Client: My target is a VapC family toxin from a type II toxin-antitoxin system in the Terrabacteria group: MKLLLDTHILLWALTDDARLPAKARKLIEDADNDICYSVVSPWEVQIKHDLHPDKLAVNARELAGYCEQAGFRPLSIRLQHVFGLASLEREAGAGVHKDPFDRMLVCQAAAEKMLLVTHDSRLGEYTEPCVFVV

My starting design is a 92-residue minibinder: DERRERILRAYREAAEQAERALREAEAGEPEEDPSVVARRLLARFRKAYRENGGEPPEEPELRRAQREAARLVFRLLEEYGDEGARQLREAL

Co-folded model of the target and the binder:
């Protein structure tokens, strides 16, 4: 199956971090799964690098290089993904969720029929069935 | 085919060398500077990736070999290599 990793899961997988949940690790270690990341993640890293270069020396290009070496496939943003933002719905009783990067990830996973792997339970509050909270 | 076998061997050898370097560094008796080993192994990854057509492998055996090698090489790089790799763990 095709997996889309959010930024935290991506970074934990690249660094073999103990914080990577066991469910996510099992999915990522399964060689039958195609591992993808959104260009959103290098975008987030570039923002942090630009704001605090002394605290984070890694930029978007370097992150993409690490992903390439790990065999993770980049997923570009397409108009279809952007159009999906208008159709996102949250479950009854869920609060407002405004993070534009997280919303884009859900739209991309839905449009591309990928499983979005995340540690953020707020992403599980979207009605789209593609979100897998680990 | 010969290209597939070269790529597979390259990843498997990188994993073995990274694991050895980690073991030696943890024992306090590295034969070679772990940071130098880490950087050399990254260059081999780039070469193997280009030999595979500049894309991640689709075949499960090659995928497994690449991912396992990358895990060990990145651990070596993070623990002994450069600050950028270490900072990646803490980026978010």
């Amino acid at each position: 199956m095709k997996l889309l990793l959010d930024t935290h899961i991506l970074l934990w997988a690249l660094t073999d971090d103990a914080r990577l949940p066991a469910k996510a690790r099992k999915l990522i270690e399964d060689a039958d799964n195609d591992i993808c990341y959104s260009v959103v993640s290098p975008w987030e890293v570039q923002i942090k690098h630009d704001l605090h270069p002394d605290k984070l020396a890694v930029n978007a290009r370097e992150l993409a290089g690490y992903c390439e070496q790990a065999g993770f496939r980049p997923l570009s943003i397409r108009l279809q993904h952007v159009f999906g933002l208008a159709s996102l719905e949250r479950e009854a009783g869920a609060g407002v969720h405004k993070d534009p990067f997280d919303r884009m990830l859900v739209c991309q996973a839905a449009a591309e029929k990928m499983l979005l792997v995340t540690h953020d339970s707020r992403l599980g509050e979207y009605t789209e069935p593609c979100v897998f909270v680990v | 085919d010969e290209r597939r076998e070269r790529i597979l061997r390259a990843y498997r050898e990188a994993a073995e060398q990274a694991e050895r370097a980690l073991r030696e560094a943890e024992a306090g008796e590295p034969e070679e500077d772990p940071s130098v080993v880490a950087r050399r192994l990254l260059a081999r990854f780039r070469k193997a990736y280009r030999e595979n057509g500049g894309e991640p492998p689709e075949e499960p055996e090659l995928r497994r070999a690449q991912r396992e090698a990358a895990r060990l090489v990145f651990r070596l790089l993070e623990e002994y290599g450069d600050e950028g790799a270490r900072q990646l763990r803490e980026a978010l």

How does it sit?

Consultant: All structures and binding outcomes here are computed, not measured. Binder helix 3 lies across the target, with R63 and R71 pairing with target D34 and D16. Helix 2 meets target E68 and Q69, while helix 4 and the tail reach target T15, L56 and their neighbours.

Client: Tell me what F74N does to predicted affinity.

Consultant: Lowers it. Binder F74 rests against target L14 and Y66, and a small polar asparagine probably cannot replace that hydrophobic ring. The variant's placement is too uncertain to describe new contacts. The start remains the incumbent, our best design so far.

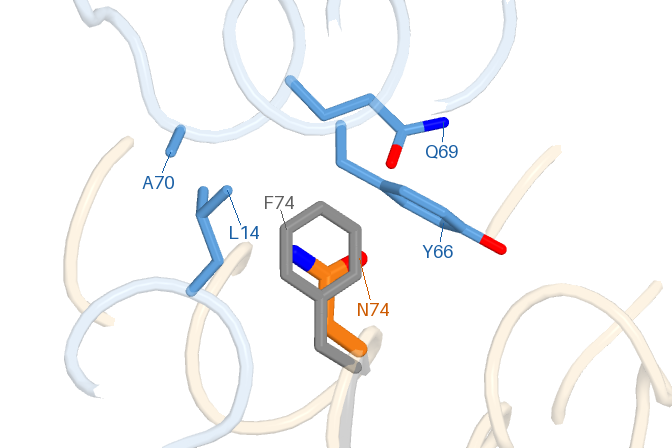
F74N beside target L14, Y66, Q69 and A70, with the old side chain gray, the new one orange and target residues blue. These views use one predicted model apiece and draw its polar contacts as dashes; the discussion ignores those that don't recur across predictions.

Client: Is the F45L variant expected to bind worse?

Consultant: No, far better, and it becomes the incumbent. Phenylalanine leans on target Q69, whereas leucine only grazes it. Binder R46 gains a backbone hydrogen bond to that glutamine, and binder R75 a salt bridge to target D16. The smaller side chain may let the helices settle more favorably.

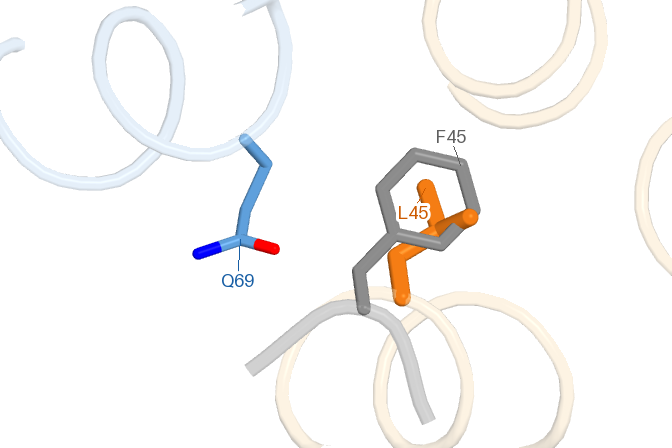
F45L beside target Q69.

Client: Up, down, or flat: modelled binding after A85M?

Consultant: Up, so it is carried forward. Alanine in helix 4 has no lasting target contact, but methionine reaches target Y66. Its flexible, nonpolar chain plausibly suits that aromatic ring.

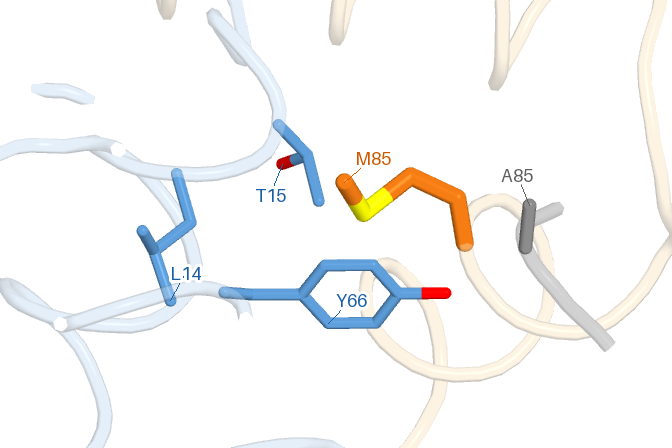
A85M beside target L14, T15 and Y66.

Client: Would R63K be a step backward?

Consultant: No, the prediction is more like standing still. Lysine keeps the salt bridge to target D34 and the hydrogen bond to target A31's backbone, suggesting either positive residue serves. The incumbent keeps arginine.

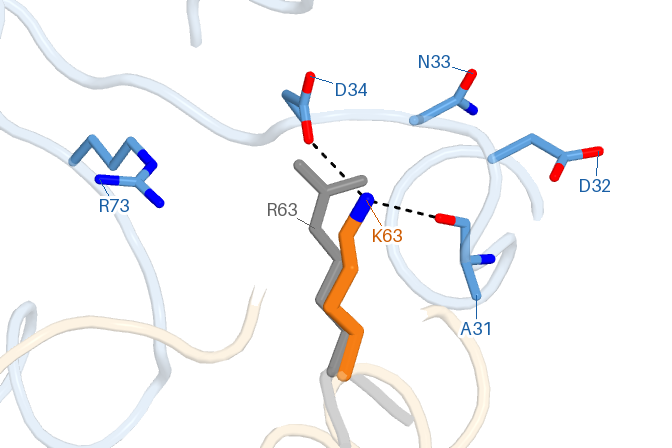
R63K beside target A31, D34 and R73.

Client: Evaluate the effect of E78A on affinity.

Consultant: Predicted affinity increases, making this the incumbent. Glutamate has no stable partner, and alanine merely brushes target T15, while binder R89 gains a hydrogen bond to that threonine. Removing negative charge near an acidic stretch of the target may help, though the direct contacts explain little.

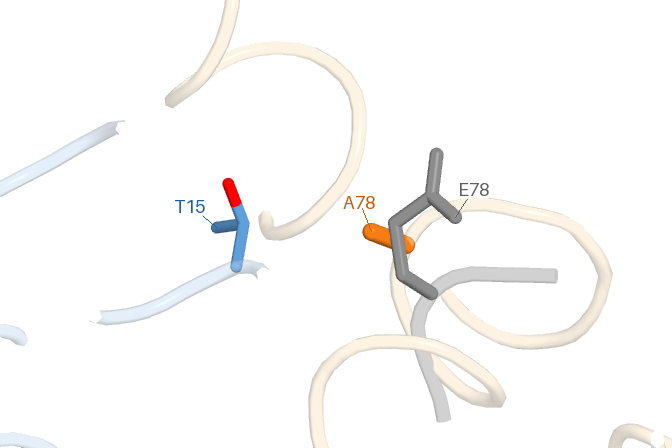
E78A beside target T15.

Client: Say we engineer R75P into the binder. Gain, loss, or no real change?

Consultant: A predicted loss. Proline still touches target D16 but gives up arginine's salt bridge, a likely cause. It may also distort helix 3, since it lacks a backbone amide hydrogen.

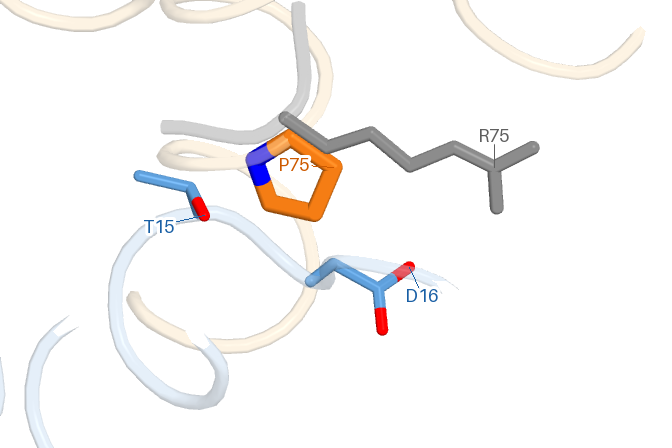
R75P beside target T15 and D16.

Client: What does R71Y do to computed affinity?

Consultant: Lowers it sharply. Binder R71 lies against target D16 and pairs with its charge, while neutral tyrosine only skims target A13 and D16. Losing the salt bridge probably outweighs any relief from repulsion by nearby target R25.

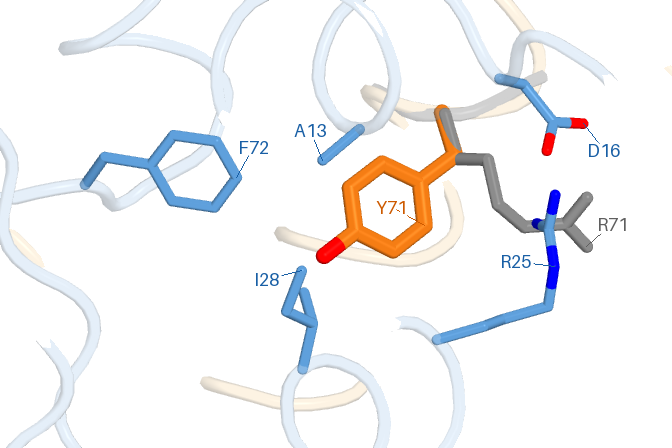
R71Y beside target A13, D16, R25 and I28.

Client: Is the R71H variant going to bind worse?

Consultant: Yes, far worse in the prediction. Histidine hardly reaches target D16 and forms no salt bridge. Shorter than arginine and mostly uncharged at neutral pH, it seems a poor partner for that acid.

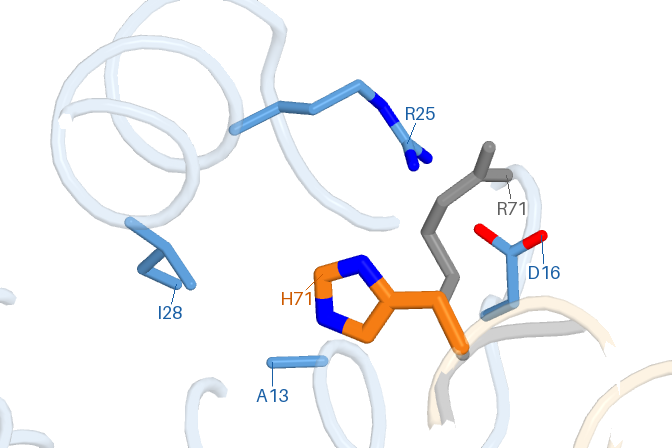
R71H beside target A13, D16, R25 and I28.

Client: Up, down, or flat: expected binding after R75E?

Consultant: Down. Glutamate stays against target D16, replacing a salt bridge with two neighbouring negative charges. Since glutamate suits helices, this result and the proline one together point to the lost positive charge.

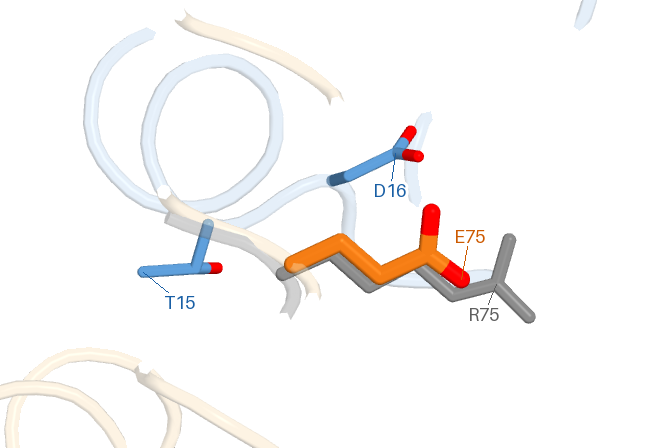
R75E beside target T15 and D16.

Client: Would L42V set this binder back?

Consultant: No, predicted binding stays about level. In the incumbent, L42 only grazes target Y66, and the shorter valine has no consistent contact. There is apparently little to lose, and leucine stays.

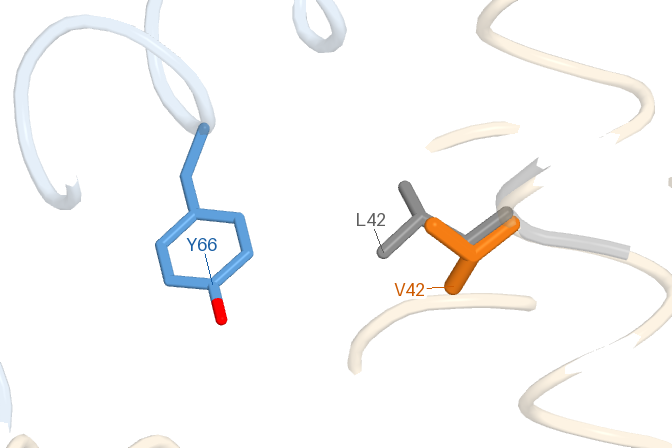
L42V beside target Y66.

Client: Evaluate the effect of L88F.

Consultant: Modelled affinity decreases greatly. Leucine nestles against target L56 and V58, but phenylalanine keeps only the latter, and binder Q87 also loses its packing against target L56. This hydrophobic patch may not accommodate a broad, rigid ring.

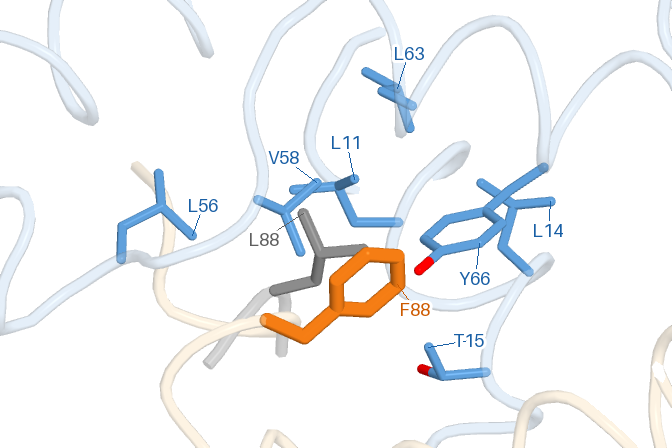
L88F beside target L11, L14, L56, V58, L63 and Y66.

Client: Say we put A70L into the binder. Gain, loss, or no real change?

Consultant: A large predicted loss. Binder A70 faces the target's own A70. Leucine keeps that contact and adds target Q69, but binder R46 and Y49 lose contacts with that glutamine, and binder P56 comes off target R73. The extra bulk may wedge the surfaces apart.

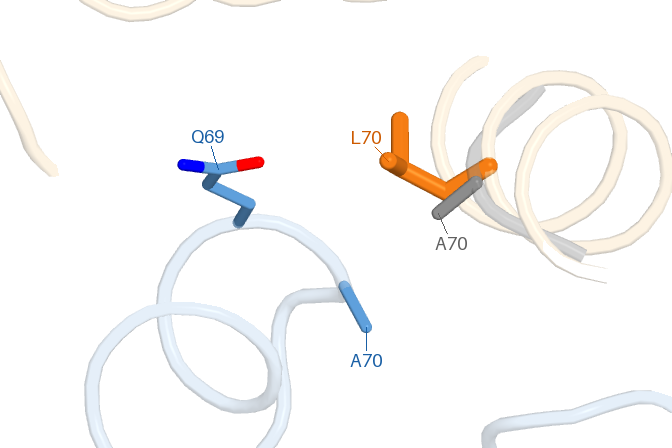
Binder A70L beside target Q69 and A70.

Client: Tell me what Q66F does to expected affinity.

Consultant: Lowers it. Binder Q66 hydrogen-bonds to the backbone of target E68 and Q69. Phenylalanine lies against target A70 and G71 but cannot donate those bonds, and its packing apparently fails to compensate.

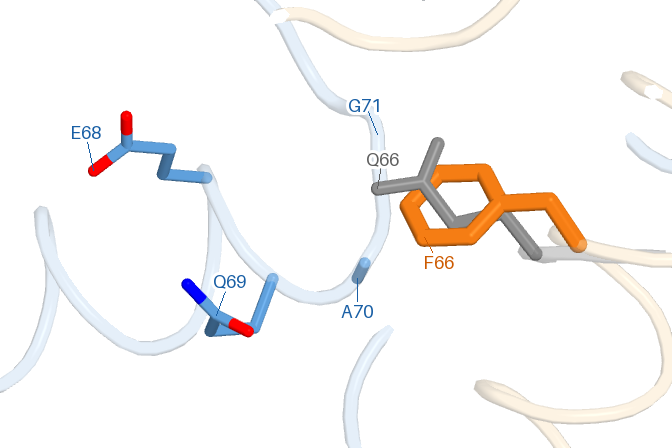
Q66F beside target E68, Q69, A70 and G71.

Client: Is the R71D variant predicted to bind worse?

Consultant: Yes, far worse. Aspartate removes the salt bridge and puts a negative charge near target D16. Tyrosine and histidine also fare badly without that repulsion, so the missing arginine pairing is the likeliest common cause.

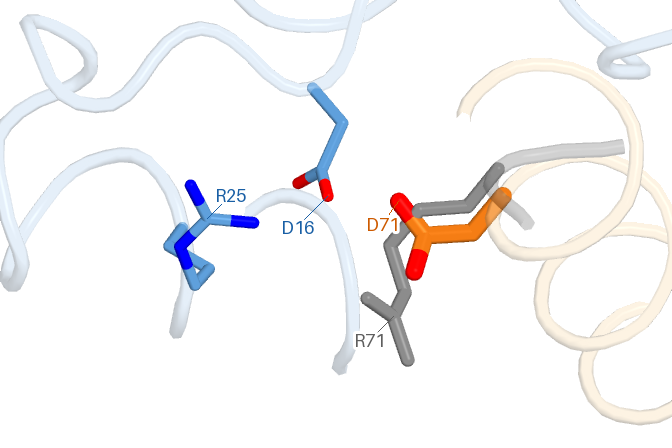
R71D beside target D16 and R25.

Client: Up, down, or flat: computed binding after M85W?

Consultant: Down. Tryptophan keeps methionine's contact with target Y66 and adds target T15, yet binder L88 slips off target L56. The large ring may unsettle the neighbouring packing of helix 4.

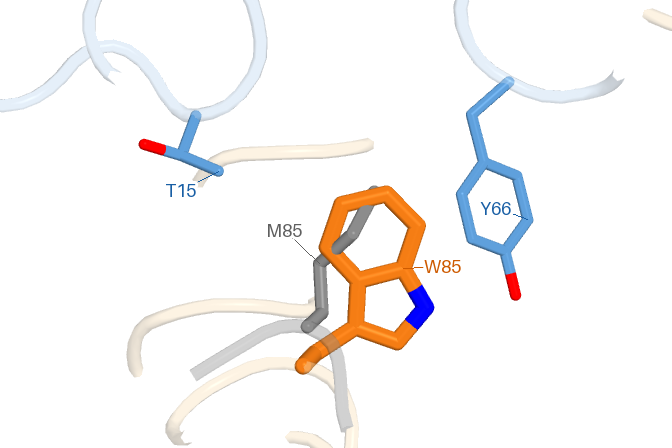
M85W beside target T15 and Y66.

Client: Would R64F be a step backward?

Consultant: No, predicted binding holds about steady, and the incumbent stands. Arginine rests on target A31 without a salt bridge, and phenylalanine lightly touches target E29 and A31. The position appears to contribute little.

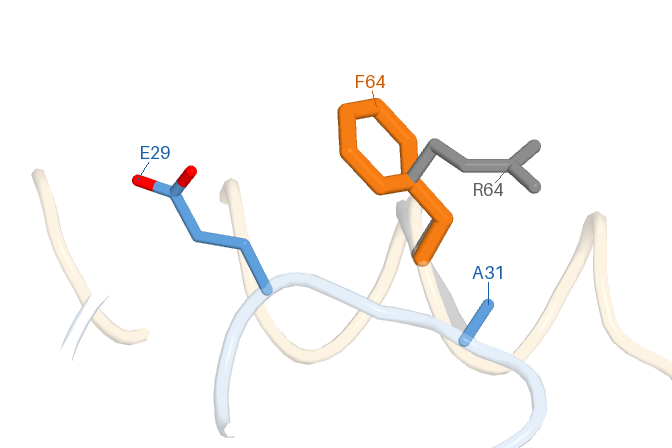
R64F beside target E29 and A31.

Client: Which design ranks best overall?

Consultant: The one carrying the substitutions F45L, E78A and A85M, predicted to bind far better than the start, with a confidently modelled interface: DERRERILRAYREAAEQAERALREAEAGEPEEDPSVVARRLLARLRKAYRENGGEPPEEPELRRAQREAARLVFRLLAEYGDEGMRQLREAL

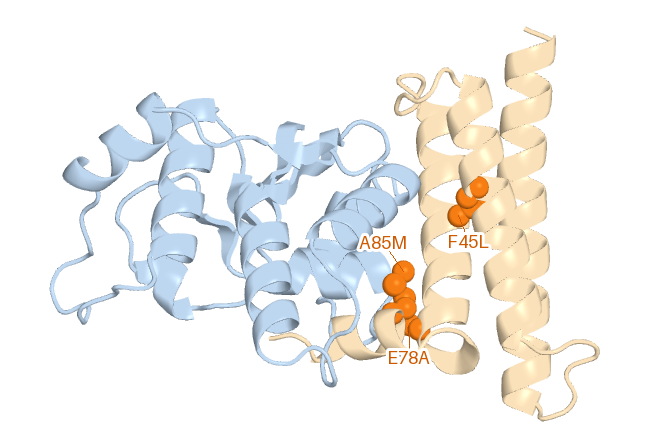
The final complex, with the target pale blue, the binder pale orange and the F45L, E78A and A85M side chains as orange spheres.

Client: What does this target want from a binder?

Consultant: The predictions favor arginines at binder positions 71 and 75 facing target D16, with 71 the more sensitive. At 63, arginine or lysine can pair with target D34, and glutamine at 66 supplies hydrogen bonds to the target's backbone.

They also favor nonpolar side chains of the right size: phenylalanine at binder 74 against target L14 and Y66, methionine at 85 against the same tyrosine, and leucine at 88 against target L56 and V58. Leucine is preferred at binder 45, and alanine at 70 and 78, while 42 and 64 tolerate the substitutions tried.

They argue against acids facing target D16, proline at binder 75, asparagine at 74, and added bulk at 66, 70, 85 or 88. A larger side chain can touch more of the target while costing its neighbours their contacts.